# Mutating a nanobody against bacterial guanylate kinase

An isoleucine on a β-strand of bacterial guanylate kinase is the most distinctive residue of this site: its backbone pairs with the nanobody's CDR3, while side chains from all three CDRs gather around it. Every structure and binding effect described here is computed rather than measured, and may be mistaken.

Target sequence: MSDTGRLIVFAAPAGAGKTTVIRAVRVRNPEWKFSCSATTRPPRPGEVHGQDYFFLTRPEFMQRVDAGAFLEYEEVHGNMYGTLKAIVDEALRNKNTMVLDLDVKGASNIKRHYPDALTIFIKPPSMEVLKQRLSKRGTDSPEVIHKRLERVEMEMAYMDKFDCIIVNNEIEQAVADVLRCVESKWPLA

Starting nanobody: QVQLVESGGGLVQAGDSLRLSCAASGRTLSDLAAGWFRQALGKEREFVAVIIFFNGKTYYTDSVKGRFTISRDNAKNTVYLQMNSLKPEDTAVYYCARTTVVIRRLLLAGKGYDYWGQGTQVTVSS

Here is the predicted structure of the unmutated complex.
């Protein structure tokens, strides 16, 4: 049996439903901890500071960068995202299972620092479905949508680097597939 | 539920060709990968060929490279194994498998697949 904690790192292109899958997995596994990332992005309707993200100003974020407080950080679509090192290290010391919600570059950084981490890529059913989901927000200009699709192409190219790839078509199946990935890496005795 | 039905096996002579088919039924979700695996009498099941659906990448065991081709017909929900220049050592029961999950370290080992067919016998006489 492992004497250390477990890291489960999710990445997905925008519009693939990563947040929905993570929430459903956490309902099934309430003892799993969630790494609440820091971001300079403004909160969306329904997001709660300290639960979904730590919402910071850019100067506040950069102060923490200068202090070495982040395990990883990057800029995505003009906003900073980062994982606080102390939260991850504490979870590992306590032998907890911790879920990280990152983009593909952040996931690669975590895997490099923690080779035993399980990285899971959530693929949309098709590019057509993804385009429909991105277009249905209704507030974005065609140029914003185009930039998001370019990012999606880059993110999809990372798929081959992940330990596990699942499709989010139906939420119950997606959750079951996540749990299969977890069990394949950490079998129950 | 999803069922996989293999067909196209049989008795042939060395040098002949066969085309195996694996039709999937009852599925509305997109599978991510499919594979062909074989088991000769008294031996462990071994990897033959795998296709990854989202990028079209194919993998072959060394002994079949250049002779076997895995392919997919998405409209018919069917995966094929074209077997050319058959040899007596290709004699085995051939199984198809599909998965909605790619577990990278297990994919070519034939582990982590959701569904398996019942197998089809291929016998190659010398």
């Amino acid at each position: 049996m492992s004497d250390t904690g477990r890291l489960i790192v999710f990445a997905a292109p925008a519009g693939a439903g990563k947040t929905t899958v993570i929430r459903a997995v956490r309902v099934r596994n309430p003892e799993w901890k969630f790494s609440c990332s820091a971001t300079t992005r403004p909160p969306r309707p329904g997001e709660v500071h300290g639960q979904d993200y730590f919402f910071l100003t850019r100067p506040e974020f950069m102060q923490r960068v200068d202090a070495g407080a982040f395990l990883e950080y990057e800029e995505v679509h003009g906003n900073m995202y980062g994982t606080l090192k102390a939260i991850v290290d504490e979870a590992l010391r306590n032998k907890n299972t911790m879920v990280l919600d990152l983009d593909v570059k952040g996931a690669s950084n975590i895997k490099r620092h923690y080779p035993d981490a399980l990285t899971i890529f959530i693929k949309p059913p098709s590019m057509e479905v993804l385009k429909q989901r991105l277009s249905k927000r209704g507030t974005d200009s065609p140029e914003v949508i185009h930039k998001r699709l370019e990012r999606v192409e880059m993110e999809m190219a990372y798929m081959d680097k992940f330990d596990c790839i699942i499709v989010n078509n139906e939420i119950e199946q997606a959750v079951a597939d996540v749990l299969r990935c977890v069990e394949s890496k950490w079998p129950l005795a | 539920q999803v069922q996989l039905v293999e067909s196209g096996g049989g008795l042939v002579q060395a040098g002949d060709s066969l085309r195996l088919s694996c039709a999937a039924s009852g599925r509305t979700l997109s599978d991510l990968a499919a594979g062909w695996f074989r088991q000769a009498l008294g031996k462990e099941r071994e990897f033959v060929a795998v296709i990854i659906f989202f990028n079209g990448k194919t993998y072959y065991t060394d002994s079949v490279k250049g002779r076997f081709t895995i392919s997919r017909d998405n409209a018919k929900n069917t995966v094929y194994l074209q077997m050319n220049s058959l040899k007596p050592e290709d004699t085995a029961v051939y199984y198809c498998a599909r998965t909605t999950v790619v577990i990278r370290r297990l994919l070519l080992a034939g582990k982590g697949y959701d569904y398996w067919g019942q197998g089809t016998q291929v016998t190659v006489s010398s």

Numbering runs sequentially along each chain, without an antibody scheme, which makes that isoleucine Ile165. Residues named here from 123 upward are the target's, and lower numbers are the nanobody's. Each mutant is made from and compared with the template, the best design so far.

## Leu32Gln+Val101His

In CDR1, Leu32 rests against target Lys123, Ile165, Ile166 and Val167. In CDR3, Val101 lies against Ile166, Asp177 and Arg180. Replacing both is predicted to impair binding severely. No reliable binding mode emerges, plausibly because polar groups now face a hydrophobic stretch of strand.

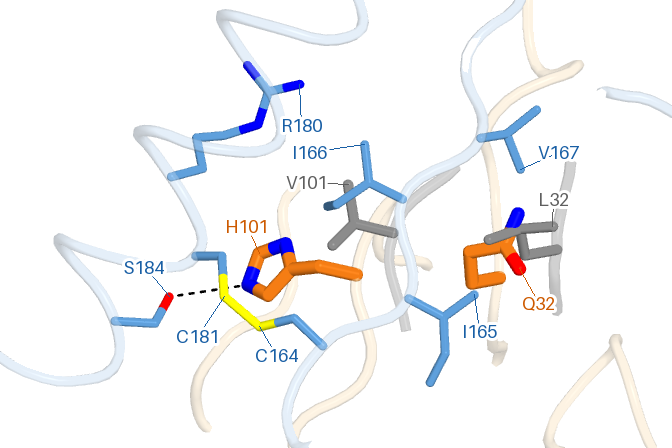
Leu32Gln+Val101His near target Ile165, Ile166 and Arg180, with old side chains gray, new ones orange and target residues blue. These views use one predicted model apiece and draw its polar contacts as dashes; the text goes by what most predictions agree on, which may be fewer bonds.

## Val101Phe+Gly112Trp

Both CDR3 positions become aromatic: Val101 beside target Ile166, and Gly112, whose backbone hydrogen-bonds to Arg180. The mutant scores below the template. Phe101 keeps the valine's partners, Trp112 reaches Glu183 and Ser184, and Thr100 gains hydrogen bonds. However, Arg104 and Arg105 lose their bonds to the backbone of target Phe162 and Ser184, respectively, suggesting that the added bulk shifts the loop.

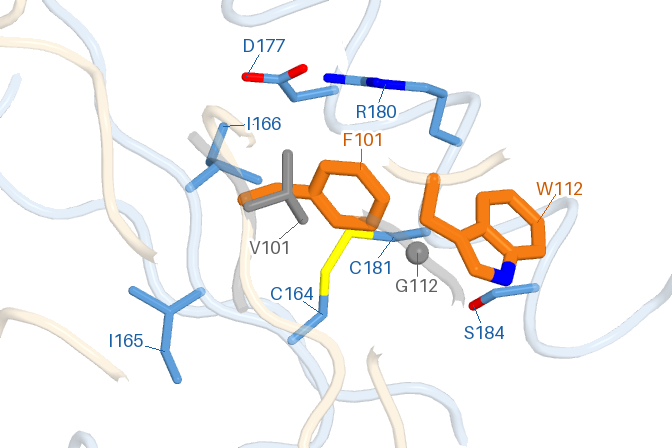
Val101Phe+Gly112Trp with target Ile166, Arg180 and Ser184.

## Ile103Thr+Arg104Tyr

Ile103 in CDR3 touches target Ser184. Its neighbor Arg104 forms a salt bridge with Asp160, hydrogen-bonds to the backbone of Asp160 and Phe162, and pairs its own backbone with Asp163. Predicted affinity is much lower. Both new residues merely graze the target, and tyrosine probably cannot replace a charged group that donates hydrogen bonds in several directions.

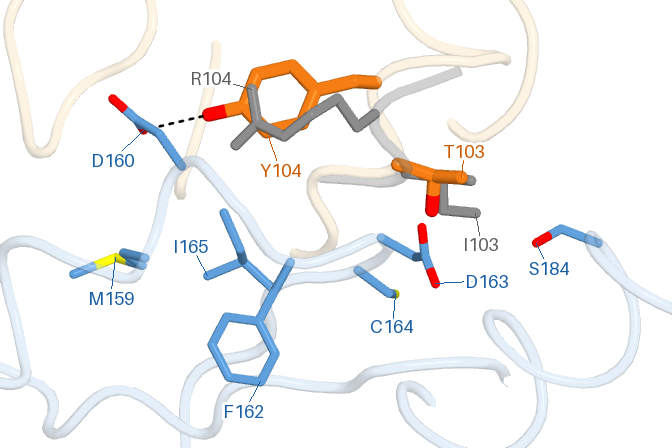
Ile103Thr+Arg104Tyr beside target Asp160, Asp163 and Ser184.

## Leu29Gln+Leu32Tyr

Within CDR1, Leu29 has no lasting target contact, whereas Leu32 covers Ile165 through Val167. The modelled interface deteriorates sharply, leaving no dependable placement. Tyrosine may be too large for position 32, although the pair does not isolate that effect.

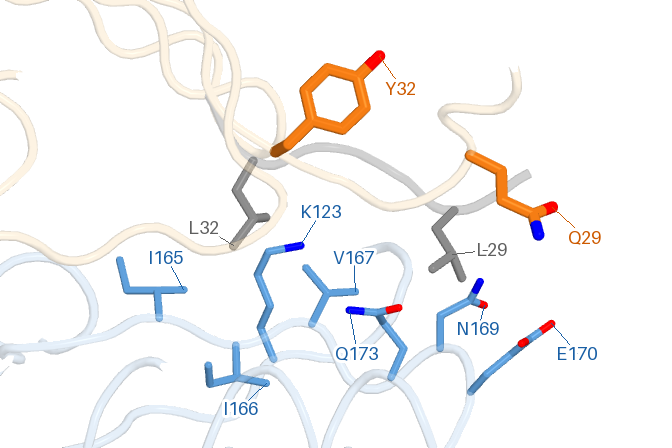
Leu29Gln+Leu32Tyr near target Ile165, Val167 and Asn169.

## Leu29Asn+Val101His

The unengaged Leu29 changes along with Val101, which sits between target Ile166 and the helix bearing Asp177 and Arg180. This mutant scores far below the template, and its docking is uncertain. Both mutants containing His101 behave this way, pointing to a poor fit for the polar ring, though it is never tested alone.

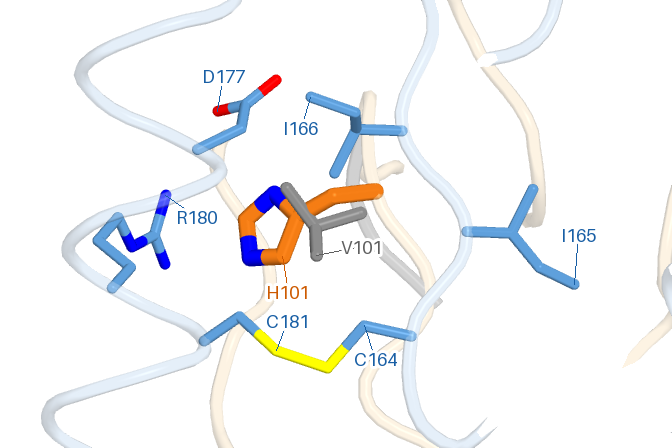
Val101His among target Ile166, Asp177 and Arg180.

## Leu29Lys+Asn55His

Leu29 takes a positive charge, and histidine replaces Asn55, a CDR2 residue hydrogen-bonded to target Asp160. Predicted affinity is essentially unchanged, so the template stays. His55 preserves the bond and leans on Asp160, while Lys29 only brushes Asn169. Histidine appears able to do the asparagine's job.

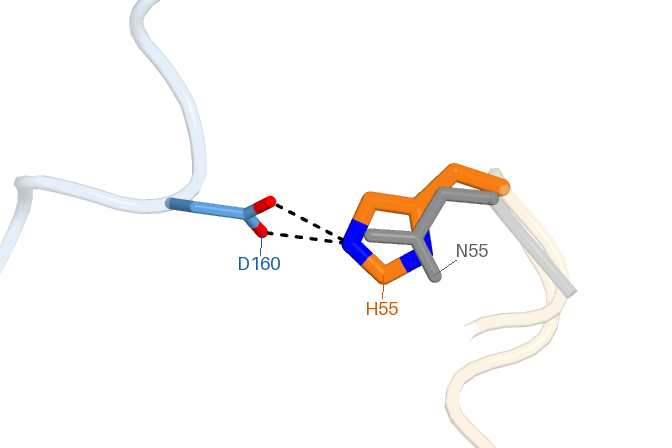
Asn55His beside target Asp160.

## Val102Met+Ile103Arg

Val102 in CDR3 lies against target Ile165 and hydrogen-bonds to it, backbone to backbone, while Ile103 meets Ser184. Lengthening both side chains is predicted to impair binding greatly. The complex cannot be modelled with confidence. Crowding or a partly buried charge could be disrupting the backbone pairing.

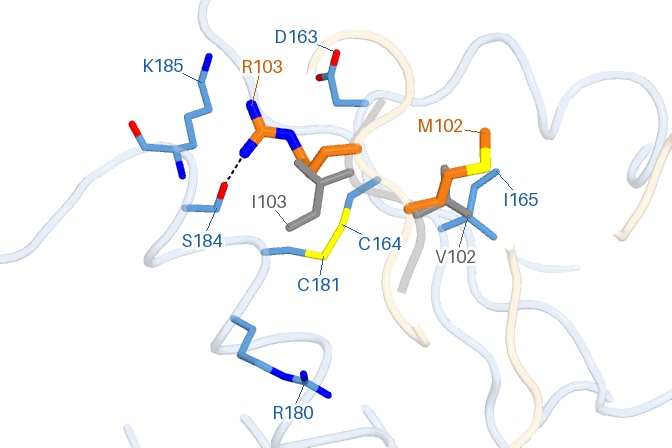
Val102Met+Ile103Arg with target Cys164, Ile165 and Ser184.

## Val101Ser+Val102Tyr

These adjacent valines cover target Ile166 and Ile165, respectively. With serine and tyrosine there, the modelled interface deteriorates badly. Ser101 hydrogen-bonds to Asp177 and Tyr102 retains the backbone pairing, but Leu32 loses Ile166, Ile103 loses Ser184 and Gly112 loses Arg180. The new polar bond apparently cannot pay for a looser fit around it.

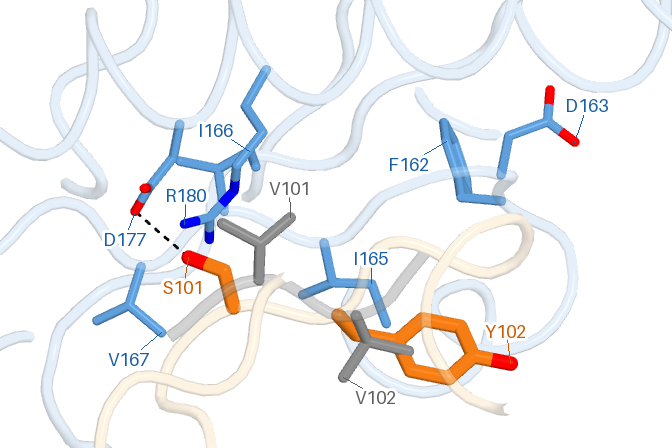
Val101Ser+Val102Tyr along target Ile165, Ile166 and Asp177.

## Val102His+Asp114Glu

Val102, the partner of target Ile165, changes together with Asp114, which forms a salt bridge from CDR3 to Arg180. The result scores well below the template. The pairing and salt bridge survive, but Glu114 lies close to the negative Asp177, and Arg104 loses its Phe162 bond and its packing against Asp160. Charge repulsion may contribute, as may the loss of valine's preference for strand geometry.

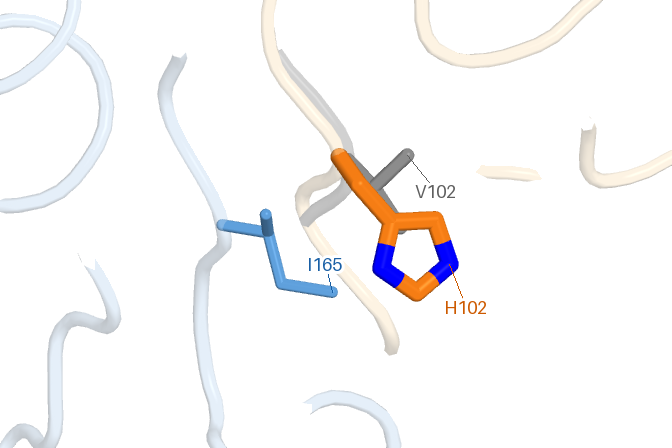
Val102His against target Ile165.

## Lys57Arg+Ile103Leu

Lys57 in CDR2 only skims target Asp160, and Ile103 contacts Ser184. Predicted affinity is far lower after these conservative swaps. Arg57 remains marginal, while Leu103 reaches Cys164, Cys181 and Ser184. Elsewhere, Gly112 loses its Arg180 bond and Arg105 approaches the positive Lys185. Changing the branching at 103 may displace CDR3, so touching more residues need not mean fitting better.

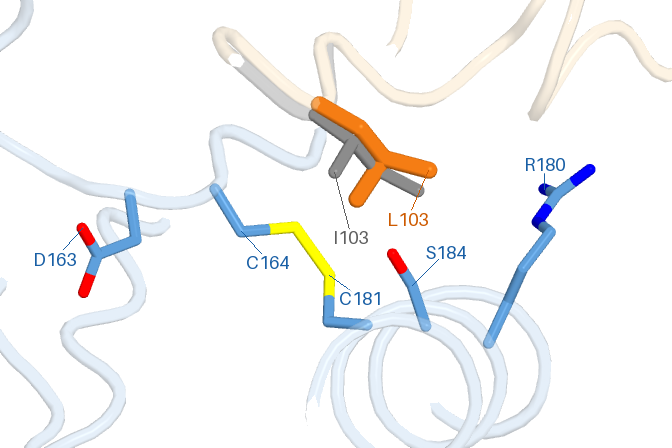
Ile103Leu near target Cys164, Cys181 and Ser184.

## Gly56Asp+Arg104Val

Gly56 in CDR2 has no regular partner, while Arg104 engages target Asp160, Phe162 and Asp163. The pair is predicted to impair binding heavily. Neither new residue holds a contact, and Ile103 trades Ser184 for Cys164. Removing the arginine's polar network is the likeliest cause, in line with the Tyr104 mutant.

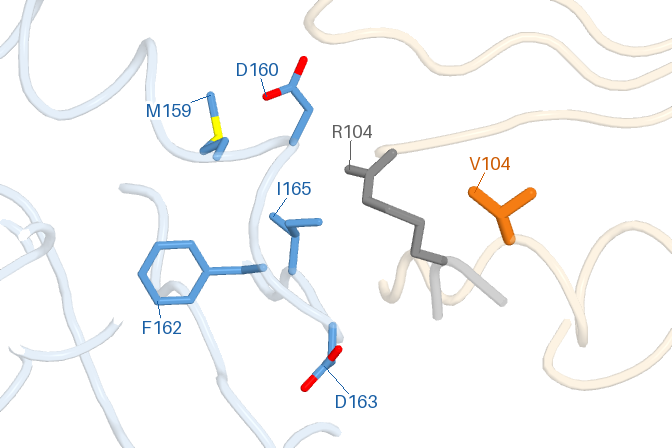
Arg104Val with target Asp160, Phe162 and Asp163.

## Leu29Asp+Leu108Gly

Neither Leu29 in CDR1 nor Leu108 in CDR3 touches the target consistently. The modelled interface improves, and this mutant becomes the template. Asp29 and its neighbor Ser30 now hydrogen-bond to target Asn169, and Ile103 adds Cys164, although Leu32 leaves Lys123. The new polar attachment for CDR1 is a plausible reason, but Gly108, still without a partner, could help through loop shape.

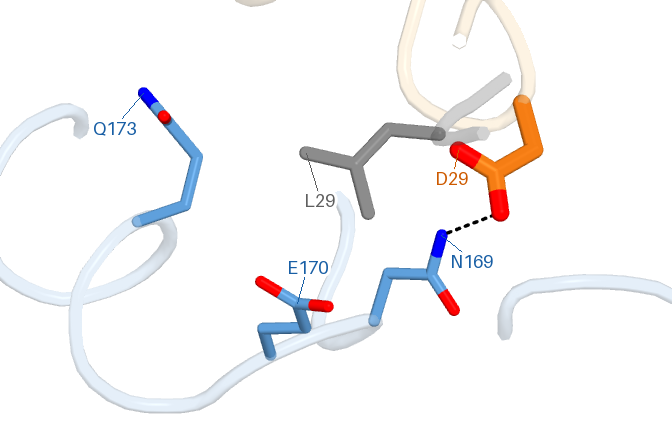
Leu29Asp near target Asn169, Glu170 and Gln173.

## Leu32Ala+Leu106Asp

Leu32 still spans target Ile165 through Val167, and Leu106 in CDR3 hardly reaches Ser184. Predicted affinity is lower than the template's. Ala32 keeps just a faint contact with Val167, Asp106 hydrogen-bonds to Ser184, and Arg105 moves against the like-charged Lys185. Lost hydrophobic burial, perhaps with that repulsion, seems to outweigh the added bond.

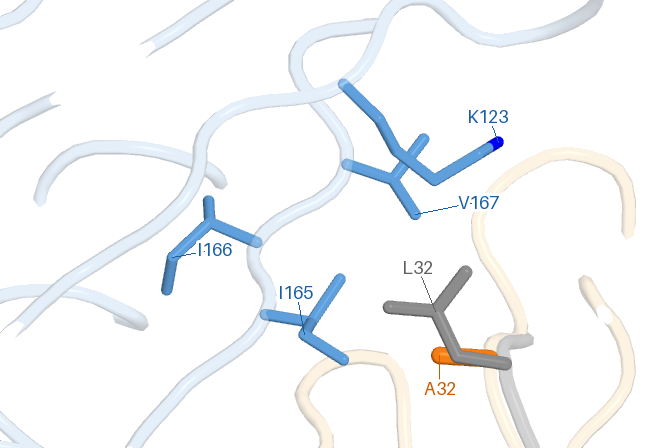
Leu32Ala opposite target Ile165, Ile166 and Val167.

## Asp31Asn+Asp114Asn

Two acids become amides: Asp31 in CDR1, which has no stable contact, and Asp114, the salt-bridge partner of target Arg180. The mutant scores above the template and replaces it. Asn114 rests on Arg180, and Asn31 stays free. Thr100 settles against Gln173, and Asp29 now bonds to Asn169 through its backbone. Shedding negative charge near an acidic surface may be worth more than the salt bridge, though neither mutation can be credited alone.

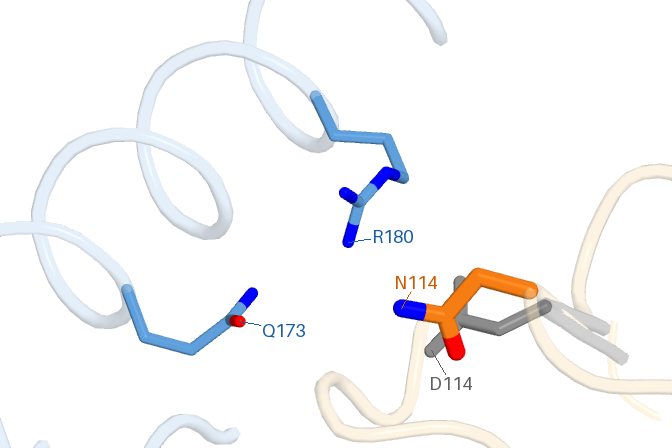
Asp114Asn with target Gln173 and Arg180.

## Asp29Thr+Thr100Lys

In this template, Asp29 holds target Asn169, and Thr100 in CDR3 hydrogen-bonds to Gln173 and Asp177. Here the modelled interface deteriorates markedly. Lys100 keeps Gln173 but loses Asp177 despite their opposite charges. Thr29 and Ser30 both let go of Asn169, while Phe54 loses Lys123 and Ile103 loses Cys164. Such scattered losses suggest that the whole nanobody sits differently.

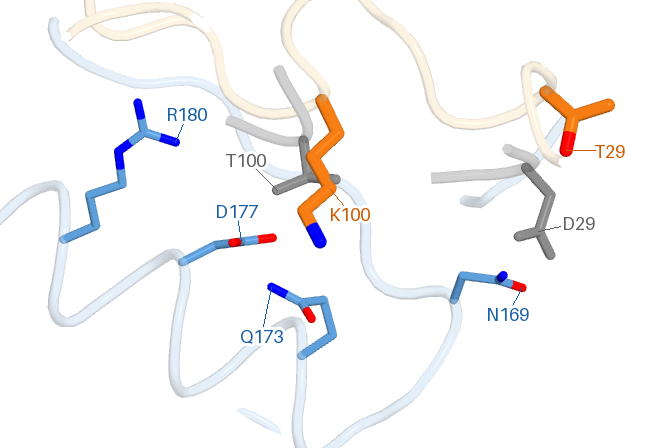
Asp29Thr+Thr100Lys beside target Asn169, Gln173 and Asp177.

## Ser30Ala+Ile103Arg

Ser30 hydrogen-bonds to target Asn169, and Ile103 nestles against Cys164 and Ser184. Predicted affinity is much lower, with no trustworthy bound arrangement. Alanine removes the hydroxyl, and, as in the earlier Arg103 mutant, a long charged side chain probably suits the isoleucine's place poorly.

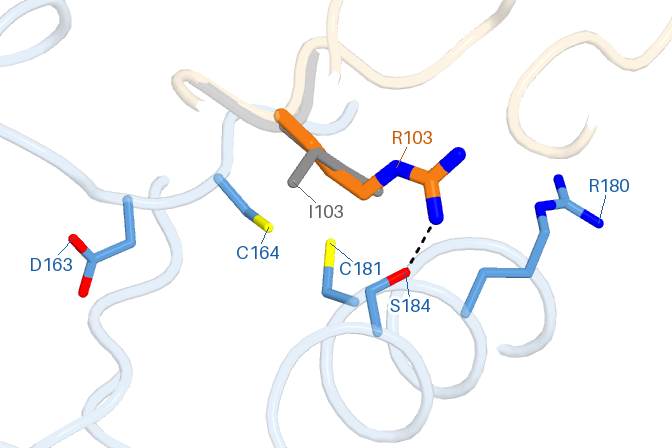
Ile103Arg among target Cys164, Cys181 and Ser184.

## Ser30Asn+Thr100Ile

Both mutations replace small hydroxyl residues: Ser30, bonded to target Asn169, and Thr100, bonded to Gln173 and Asp177. The mutant scores far below the template. There is no convincing complex to inspect, but isoleucine's side chain cannot hydrogen-bond, and asparagine may be too long to reproduce serine's geometry.

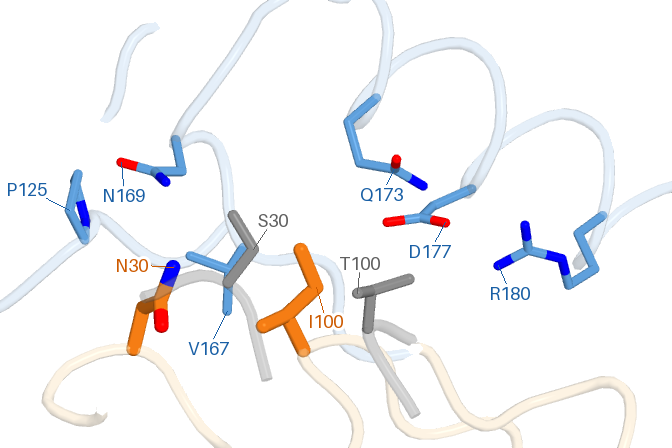
Ser30Asn+Thr100Ile near target Asn169, Gln173 and Asp177.

## What this target wants from a binder

The best design is Leu29Asp+Asp31Asn+Leu108Gly+Asp114Asn. Its interface is modelled with confidence, and its predicted affinity is far higher than that of the starting nanobody.

Final nanobody: QVQLVESGGGLVQAGDSLRLSCAASGRTDSNLAAGWFRQALGKEREFVAVIIFFNGKTYYTDSVKGRFTISRDNAKNTVYLQMNSLKPEDTAVYYCARTTVVIRRLLGAGKGYNYWGQGTQVTVSS

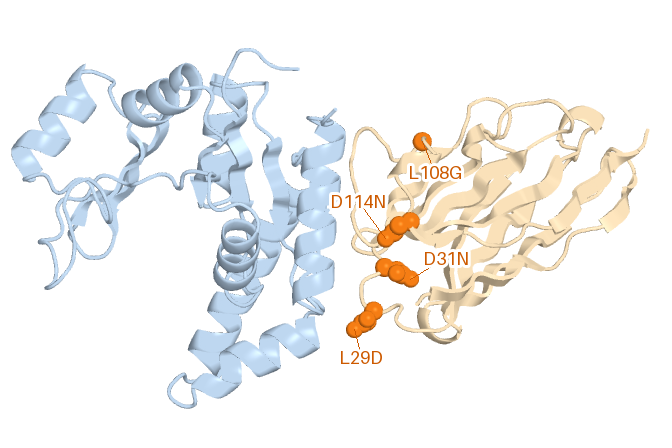
The whole final complex, with the target pale blue, the nanobody pale orange and side chains that differ from the start as orange spheres.

The predictions favor a closely fitted hydrophobic center over the target strand from Cys164 to Ile166. The nanobody supplies it with aliphatic Leu32, aromatic Phe54 (never varied here) and β-branched Val101, Val102 and Ile103. The backbones of Val102 and Arg104 pair with target Ile165 and Asp163, and the arginine also bonds to the backbone of Phe162.

Around that center, they favor mostly compact polar residues: Asp29 and Ser30 at target Asn169, Thr100 at Gln173 and Asp177, and neutral Asn114 against Arg180. Position 55 appears to accept asparagine or histidine as a partner for Asp160. In the final model, nanobody Arg27 and Lys57 also form salt bridges with Glu170 and Asp160, respectively.

The predictions disfavor enlarging, shrinking or adding polarity to the central aliphatic residues, replacing Arg104 or the hydroxyl residues at 30 and 100, and bringing like charges toward target Asp177 or Lys185. Because the mutations all come in pairs, these preferences for single positions are inferences. The predicted gains come from adjusting the periphery while leaving the central side chains in place.